# Mutating an antibody against a bacterial DUF433 protein

Our target is a bacterial DUF433 domain-containing protein, possibly a single domain of it.

Target sequence, whose residues carry no prefix: MHTDVVHPYIISRDDIGNGRPIIAGTRTRVSNIVAYYKLGLSPEELAREFPHLTLSQIHDTLSYYYEHQKEIDREIDEDSEENTRKLVRK

Starting antibody Fv, with heavy (H:) and light (L:) chains each numbered sequentially: VH: EVQLVESGGGLVQPGGSLRLSCAASGYTSDNYHLNWVRQAPGKGLEWVGRIYPDEEAAQYSGKFKGRFTISADTSKNTAYLQMNSLRAEDTAVYYCARDVRLPGGFLAVWGQGTLVTVSS VL: DIQMTQSPSSLSASVGDRVTITCRSSQSISTGKGNNFLEWYQQKPGKAPKLLIYKASSLQSGVPSRFSGSGSGTDFTLTISSLQPEDFATYYCFQSRRLPYTFGQGTKVEIK

Co-folded model of the target and the binder:
């Protein structure tokens, strides 16, 4: 068996999802799952929140996150800042 | 301006059907949950269900399962609530509400609501 | 399903009063340290609800500091330290811990 870390459910290529990692076969970004995870949801709870995802996909997403934390954390921060500016009438 | 606008409410007879729309502007509707919440006249808030629009993955309060269907068209930044087999008890203002980054519960953006009246 | 019970169902108060509203869930809506999936919403007649407090105690941007939230597990409190004329409204707690998400029945705060 190959000992290098492989993420069979993650596509993180420049030609897919504008270069941001997504779960293969979906349009769901890794950063979206990780944002919910960081609120304290377990993998099983994530599967309930995202009923189109399997536990295998979710665990692979979390594994990918821990190898790419800086990148994913930056995505989360960028999304949060942009969306905060779009919230609420002035 | 960032907003959600519901439409499609009106008067319908018991047993009838109605489709509500929730049009979003000022940001995309992908990667976040969109929720439907209703309020019968003089009553409290009731969560109906939600959708993750990018995947059209919807979940419902068990009370509405089988009669209500939530869908989305991300190309139009619009979510829909299809209501079938309507009953008098479904008379309510229907709101759509969106969680921008957080799991569905951080309903920071709400529409103005649309009234559905089920009456013979 | 998680049942959310607010107390009281209504109250009358004067401007300047301290107002306390409680919310009890039928099972814990906490995860790990400090993560409470409890929100408070304010609703005025004819208007959509407005988010006041999330994660039980975090104040939403733009909400006055006289509003505060506390609690964990199953018991939660919304406090208005000095009631203002614009605070006469109905207040709802809401849990987002487990599907289906549920609201409390509401607490109407009226002018005395």
């Amino acid at each position: 068996m190959h000992t290098d870390v492989v993420h069979p459910y993650i596509i993180s290529r420049d030609d897919i999802g504008n270069g941001r990692p997504i779960i293969a076969g979906t349009r769901t970004r890794v950063s979206n799952i990780v944002a919910y995870y960081k609120l304290g949801l377990s993998p099983e709870e994530l599967a309930r929140e995202f009923p189109h995802l399997t536990l295998s996909q979710i665990h692979d997403t979390l594994s990918y996150y821990y190898e790419h934390q800086k990148e994913i954390d930056r995505e989360i921060d960028e999304d949060s800042e942009e969306n905060t500016r779009k919230l609420v009438r002035k | 301006e960032v907003q959600l606008v519901e439409s499609g409410g009106g008067l319908v007879q018991p047993g009838g059907s109605l489709r509500l729309s929730c049009a979003a502007s000022g940001y995309t509707s992908d990667n976040y949950h969109l929720n439907w919440v209703r309020q019968a006249p003089g009553k409290g808030l009731e969560w109906v269900g939600r959708i993750y629009p990018d995947e059209e993955a919807a979940q419902y309060s068990g009370k509405f399962k089988g009669r209500f269907t939530i869908s989305a068209d991300t190309s139009k930044n619009t979510a829909y609530l299809q209501m079938n087999s309507l009953r008098a008890e479904d008379t309510a203002v229907y709101y759509c509400a969106r969680d921008v980054r957080l799991p569905g519960g951080f309903l920071a953006v709400w529409g103005q609501g649309t009234l559905v009246t089920v009456s013979s | 399903d998680i049942q959310m019970t607010q107390s009281p169902s209504s109250l009358s108060a004067s401007v300047g009063d301290r107002v306390t509203i409680t919310c009890r869930s039928s099972q814990s809506i906490s995860t790990g340290k400090g993560n409470n999936f409890l929100e408070w919403y304010q609703q005025k007649p004819g208007k959509a609800p407005k988010l006041l407090i999330y994660k039980a105690s975090s104040l939403q941007s733009g909400v006055p500091s006289r509003f505060s939230g506390s609690g964990s597990g199953t018991d939660f409190t919304l406090t208005i330290s000095s009631l203002q004329p614009e605070d006469f409204a109905t207040y709802y707690c809401f849990q987002s811990r487990r599907l289906p998400y549920t609201f409390g029945q509401g607490t109407k705060v009226e002018i005395k």

Every structure and binding outcome we discuss is a computed prediction rather than a measurement.

## 1. H:R50N

We begin in CDR-H2, where H:R50 forms a salt bridge with the target's E49 and a hydrogen bond to its backbone. With H:R50N, predicted binding is about the same.

The asparagine holds no lasting contact, and H:Q59 loses its hydrogen bond to the R48 backbone. Perhaps these bonds gain little over bonds to water. The starting antibody remains our working design.

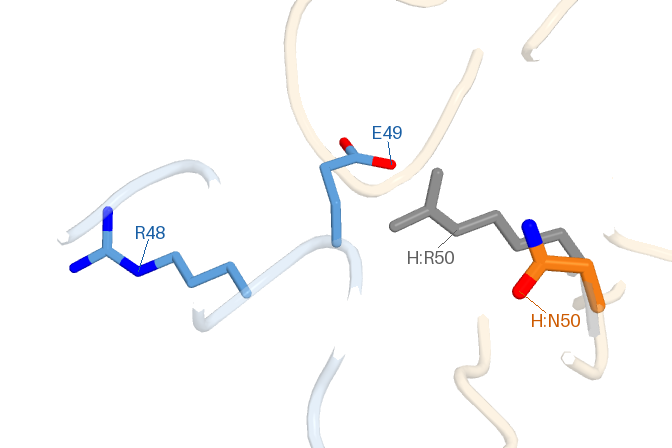
H:R50N beside target R48 and E49, with the old side chain gray, the new one orange and target residues blue. Here and below, any dashes link polar atoms that lie close in one sampled model; a bond that most other predictions lack is treated as absent in the text.

## 2. L:F37Y

In CDR-L1, L:F37 rests against the target's L39 and L41, and L:F37Y adds a hydroxyl to its ring. The modelled interaction gets much weaker.

This variant cannot be placed reliably on the target, so we can only infer that extra length or polarity sits badly beside the leucines. We keep the phenylalanine.

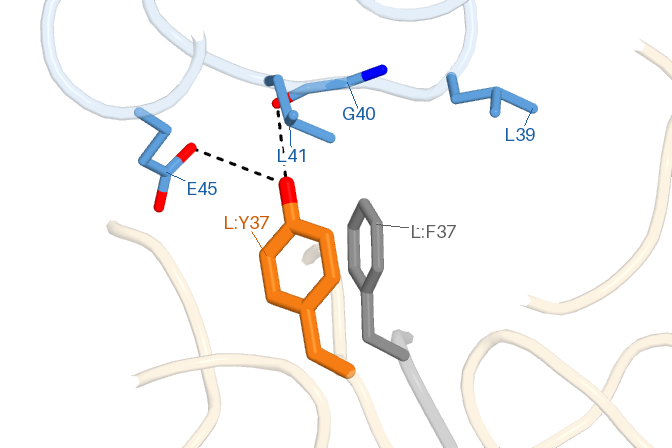
L:F37Y with target L39, G40, L41 and E45.

## 3. H:D54S and L:R98V

These mutations remove charge from both chains. H:D54 in CDR-H2 lies against R27, while L:R98 in CDR-L3 pairs with E45 but sits near the positive R48. Predicted binding hardly moves.

The serine still meets R27, and the valine makes no stable contact. Losing an attraction and a repulsion together may cancel out. We carry neither forward.

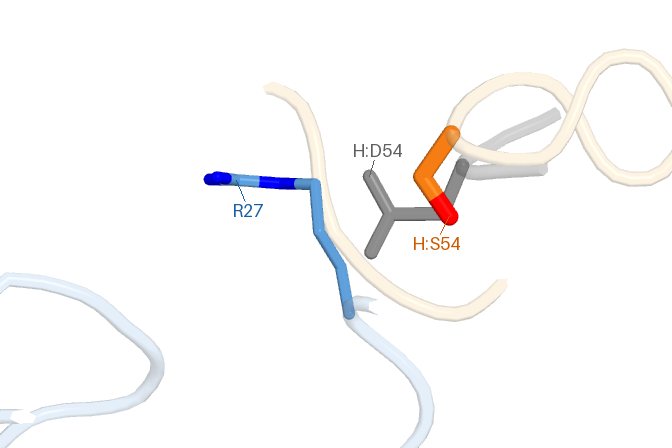
H:D54S next to target R27.

## 4. H:N31Y

H:N31 in CDR-H1 only grazes R29 and N32, and here it becomes a much larger tyrosine. The variant is predicted to bind about as tightly as the working design.

The ring does settle against R29 and N32, so more contact need not bring a predicted gain. The asparagine stays.

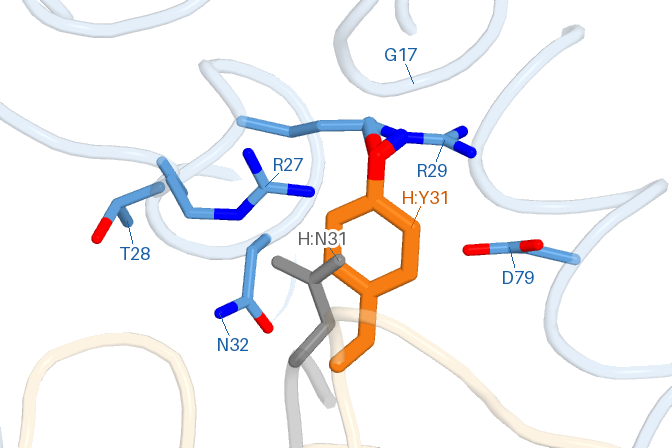
H:N31Y among target residues including R27, R29 and N32.

## 5. L:T31Y

Now we put tyrosine into CDR-L1, where L:T31 sits against G40. Predicted binding is far weaker, and we discard the variant.

No dependable binding geometry emerges. Since glycine has no side chain, the threonine lies close to the target's backbone, where there is probably no room for a ring.

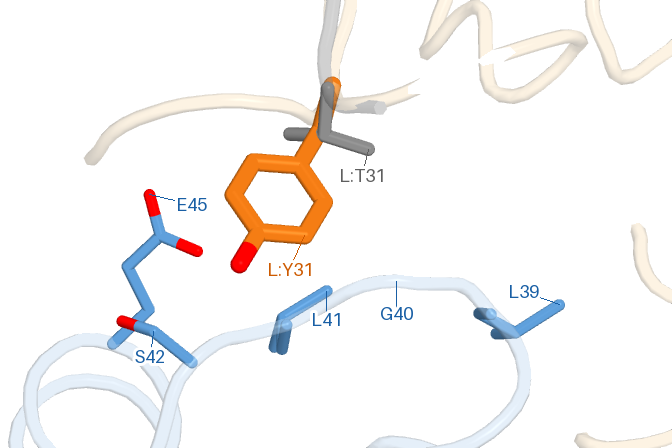
L:T31Y with target L39, G40, L41, S42 and E45.

## 6. H:L102Y and L:T31E

H:L102 in CDR-H3 brushes Y36 and becomes tyrosine, while L:T31, against G40, becomes glutamate. The pair is predicted to bind much more weakly, so both are dropped.

The complex is too uncertain to read contacts from. A long, charged side chain may fit poorly beside G40, but we cannot separate its effect from the tyrosine's.

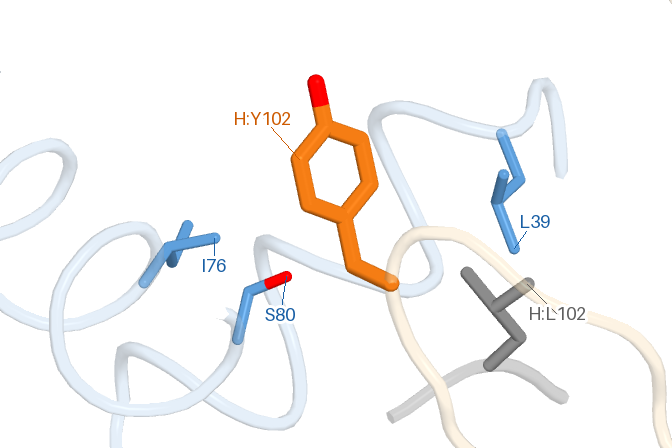
H:L102Y laid onto the earlier design's pose, with target L39, I76 and S80.

## 7. H:S29D and L:R98N

H:S29 in CDR-H1, which has no regular partner, becomes aspartate. L:R98, paired with E45 and close to R48, becomes asparagine. The modelled interaction gets stronger, and this is our new working design.

The aspartate only skims N83, the asparagine makes no lasting contact, and H:H33 loses its hydrogen bond to the E49 backbone. These contacts do not explain the gain. Relief of repulsion from R48 is unlikely to be the whole story, since variant 3 removes that arginine too.

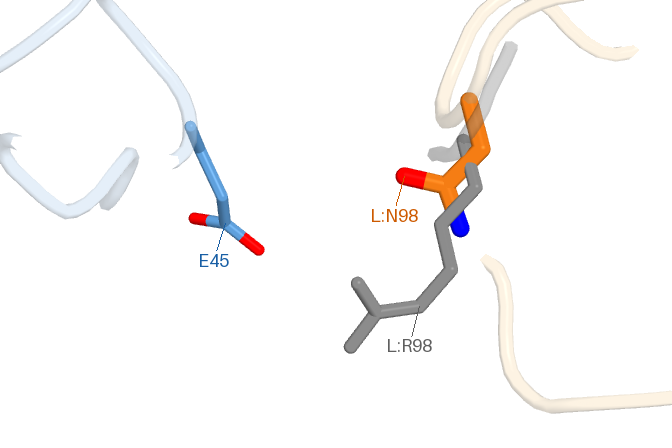
L:R98N near target E45.

## 8. H:V100L and L:Y101D

H:V100 in CDR-H3 touches N83 and L87, and L:Y101 in CDR-L3 hydrogen-bonds to E49. Changing them to leucine and aspartate leaves predicted binding essentially unchanged.

The leucine keeps only L87, the aspartate has no steady partner, and H:R50 loses its bond to the E49 backbone. As in variant 1, bonds around E49 seem expendable. We adopt neither mutation.

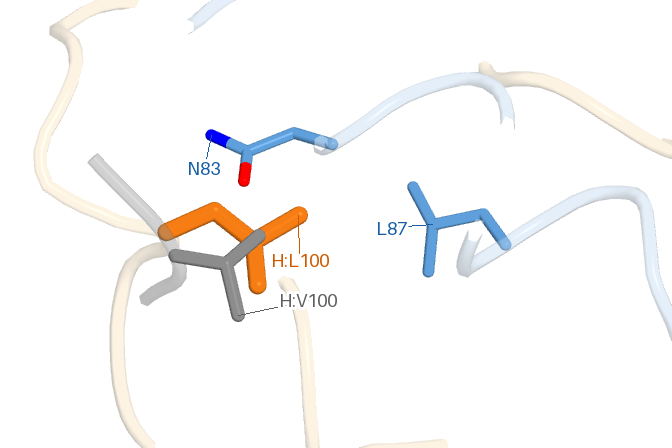
H:V100L with target N83 and L87.

## 9. L:F37L

We return to L:F37, against L39 and L41, and replace it with leucine. This variant is predicted to bind more tightly and becomes the working design.

The leucine itself makes no persistent contact, but H:H33 regains its bond to the E49 backbone and now leans on F50. A smaller side chain here may let the rest of the antibody seat better, which would also fit the large loss with tyrosine.

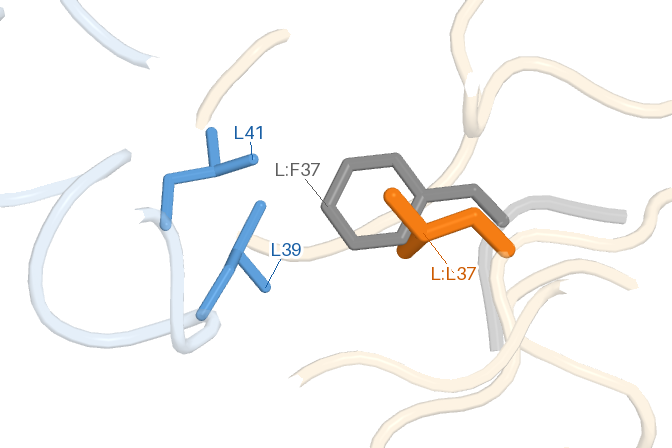
L:F37L beside target L39 and L41.

## 10. H:A57V and H:L102G

In the working design, H:A57 in CDR-H2 lies against P51 and H52, and H:L102 against S80. The first grows to valine and the second shrinks to glycine. We see no real change in predicted binding.

The valine keeps alanine's partners, and the glycine just reaches Y36. L:K33 picks up K38, while H:N31 and H:H33 lose their bonds to the R27 and E49 backbones. Gains and losses may balance, and the working design stands.

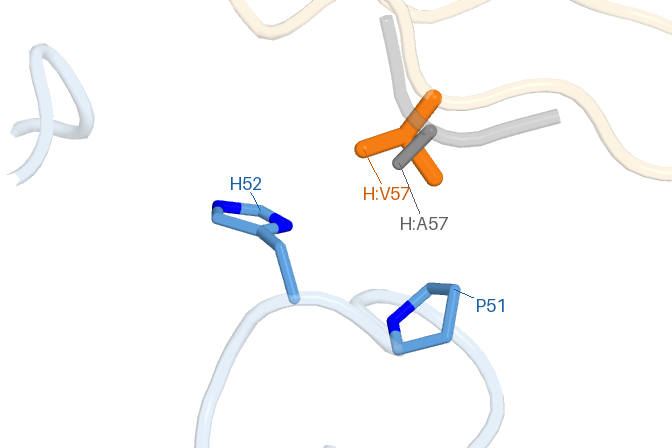
H:A57V with target P51 and H52.

## 11. L:T31V and L:S61G

L:T31 now touches L39 and G40 and hydrogen-bonds to the L39 backbone, while L:S61 in CDR-L2 grazes V88. With valine and glycine in their places, the modelled interaction holds level.

The valine gives up the hydrogen bond but nestles against G40 and L41, and the glycine still grazes V88. L:G32 gains a backbone bond to G40, L:K55 meets L39 and H:V2 meets K86, while H:A57 leaves H52. Threonine's compact, branched shape seems to matter more than its hydroxyl. Neither mutation is kept.

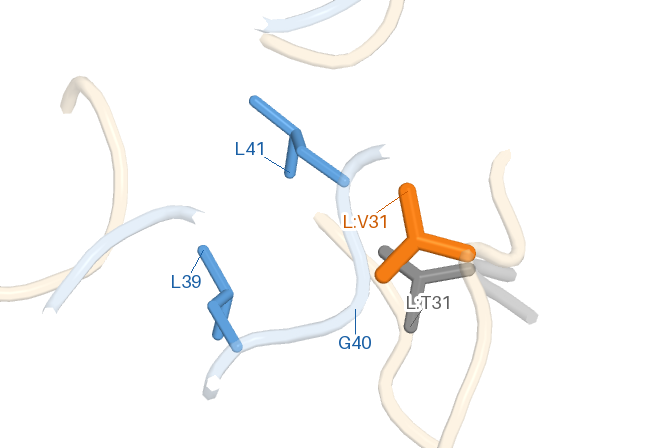
L:T31V beside target L39, G40 and L41.

## 12. H:D54L and L:N35W

Here polar residues turn hydrophobic. H:D54 has a salt bridge with R27, and L:N35 in CDR-L1 touches L39 and hydrogen-bonds to its backbone. Predicted binding is weaker, so we set the variant aside.

Both new side chains still touch their partners, but without the polar bonds. Although L:G32 gains a backbone bond to G40, H:N31 loses its bonds to the R27 and R29 backbones and H:Y52 leaves T28. Lost polar pairing is a plausible cause, through either mutation or both.

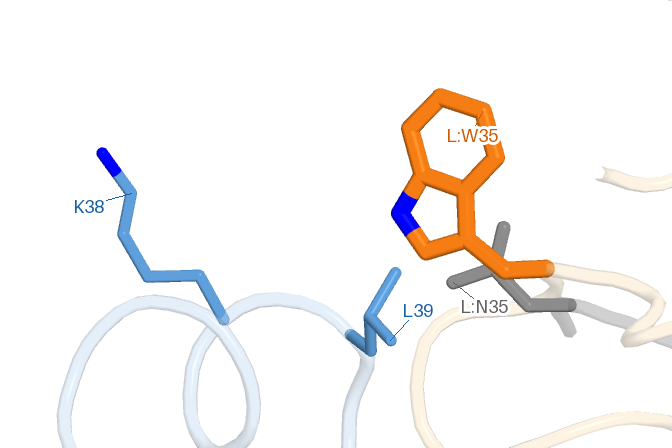
L:N35W with target K38 and L39.

## 13. H:D30E and H:D54E

H:D30 in CDR-H1 and H:D54 both form salt bridges with R27, and each grows by a methylene. The result is little difference in predicted binding.

The glutamates preserve the bridges, though H:A57 slips off H52. The flexible arginine can apparently accommodate either length. We stay with the aspartates.

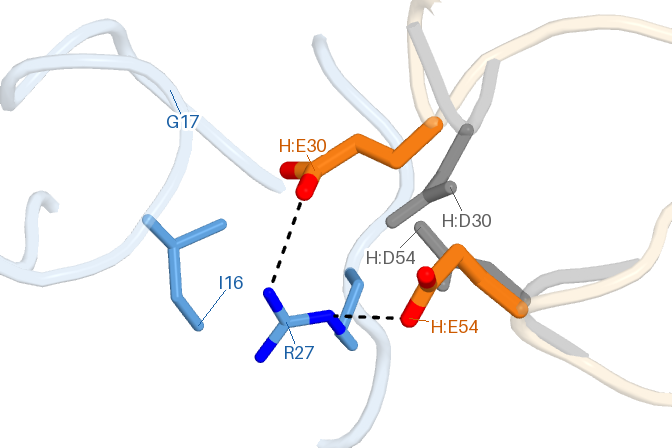
H:D30E and H:D54E with target I16, G17 and R27.

## 14. H:L102G and H:F106L

Next we trim CDR-H3, where H:L102 touches S80 and H:F106 has no consistent partner. The modelled interaction is about as strong as before.

The glycine makes only glancing contact with A35, and the new leucine stays unengaged. Neither original side chain appears essential in this setting. The working design is unchanged.

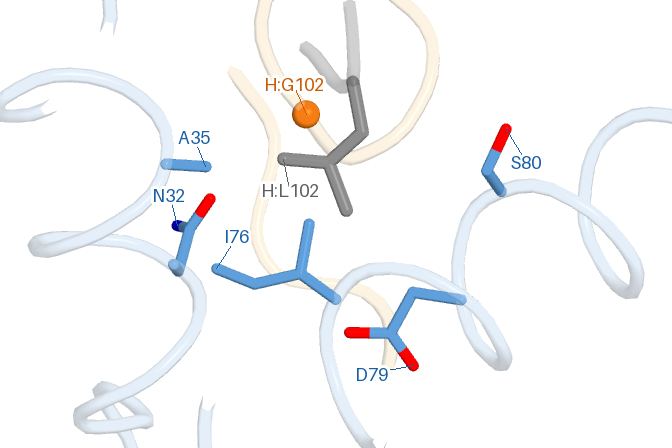
H:L102G with target N32, A35, I76, D79 and S80.

## 15. L:R97D

L:R97 in CDR-L3 forms a salt bridge with E45, and this mutation reverses its charge. The variant is predicted to bind far more weakly.

We get no trustworthy arrangement of the complex. The likely reason is that attraction gives way to repulsion near the acidic E45. We keep the arginine.

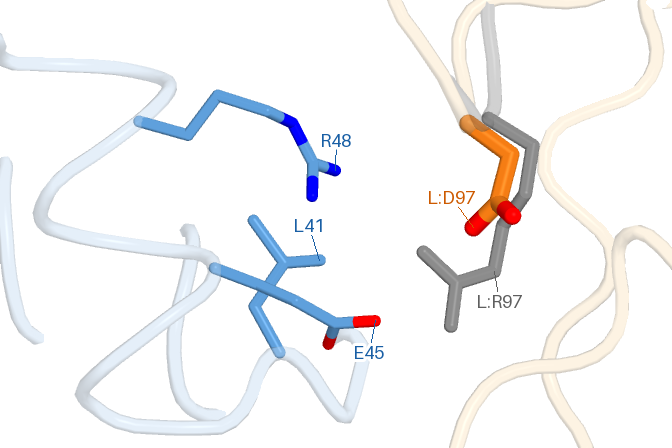
L:R97D near target L41, E45 and R48.

## 16. L:T31S and L:L99D

L:T31, which holds L39 and G40, loses its methyl group. L:L99 in CDR-L3, lightly touching R48, becomes aspartate. The modelled interaction gets weaker, and we keep neither.

The serine only brushes G40, and the aspartate lands near the like charge of E49. The bond to the R48 backbone passes from H:Q59 to H:R50. Looser packing and charge repulsion could each contribute.

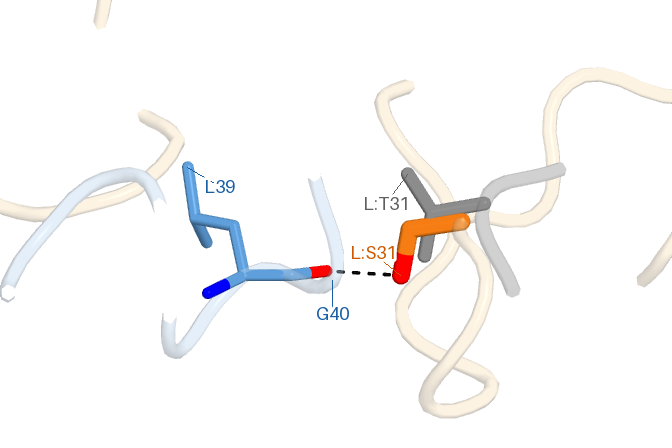
L:T31S beside target L39 and G40.

## 17. H:Y27F and H:A57V

H:Y27 in CDR-H1 lies against K86 and loses its hydroxyl, while H:A57, on P51 and H52, becomes valine. Predicted binding is much stronger, and both mutations enter the working design.

The phenylalanine scarcely reaches K86, but H:V2 now touches that lysine and H:T28 hydrogen-bonds to it. H:D30 gains a salt bridge with R29, and H:V57 keeps P51 and H52. Meanwhile H:H33 loses its bond to the E49 backbone, H:Y52 leaves T28, and H:D54 no longer rests on R27.

CDR-H1 may be settling into a better position. Variant 10 contains H:A57V without a gain, which hints at a role for H:Y27F, but neither mutation is tested alone.

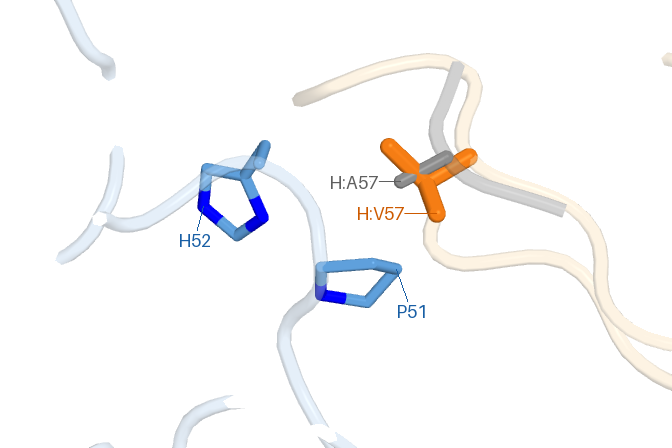
H:A57V beside target P51 and H52.

## 18. L:L37W and L:Y101H

L:L37, now touching the target's L39, becomes tryptophan, and L:Y101, hydrogen-bonded to E49, becomes histidine. The modelled interaction gets far weaker, so the working design stays.

The tryptophan reaches L39 and L41, but the histidine lets go of E49. L:T31 no longer rests on L39, and hydrogen bonds from L:G32 to G40 and H:H33 to Y36 disappear. The large ring may wedge CDR-L1 away, consistent with variants 2 and 9, although the histidine could share the blame.

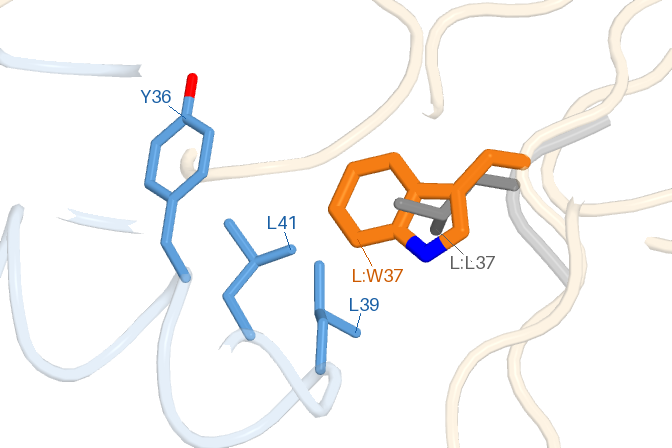
L:L37W with target Y36, L39 and L41.

## The resulting design and what the predictions favor

Our best design is variant 17, predicted to bind far more tightly than the start. It carries H:Y27F, H:S29D, H:A57V, L:F37L and L:R98N.

Final sequence: VH: EVQLVESGGGLVQPGGSLRLSCAASGFTDDNYHLNWVRQAPGKGLEWVGRIYPDEEVAQYSGKFKGRFTISADTSKNTAYLQMNSLRAEDTAVYYCARDVRLPGGFLAVWGQGTLVTVSS VL: DIQMTQSPSSLSASVGDRVTITCRSSQSISTGKGNNLLEWYQQKPGKAPKLLIYKASSLQSGVPSRFSGSGSGTDFTLTISSLQPEDFATYYCFQSRNLPYTFGQGTKVEIK

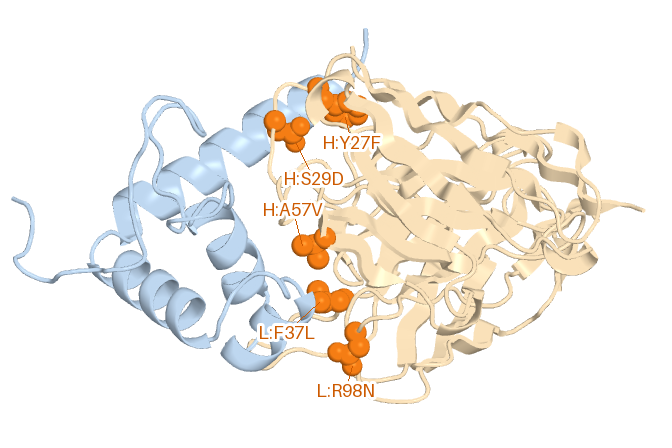
The final complex, with the target pale blue, the binder pale orange and side chains that differ from the start as orange spheres.

So what does this target want? Around its L39, G40 and L41, the predictions favor a compact CDR-L1: threonine or valine at L:31, leucine at L:37, and hydrogen bonds from L:G32 and L:N35 to the target's backbone. Facing E45, they favor the positive L:R97, while L:98 can be neutral.

On the heavy chain, the favored design meets the stretch from R27 to N32 with polar groups from H:D30, H:N31, H:Y52 and H:E55, and H:54 accepts either acid. H:T28 bonds to E82 and K86, H:H33 to Y36, and H:R101 pairs with D79. Nonpolar H:V57 covers P51 and H52, and H:V100 covers L87. Several of these positions are never varied, so their importance rests on modelled contacts alone. H:F27 with H:V57, and H:D29 with L:N98, are supported as pairs.

The predictions argue against tyrosine at L:31, anything larger than phenylalanine at L:37, and negative charge at L:97. Less certainly, they also disfavor an acid at L:99 and replacing the polar H:D54 and L:N35 together with hydrophobic residues.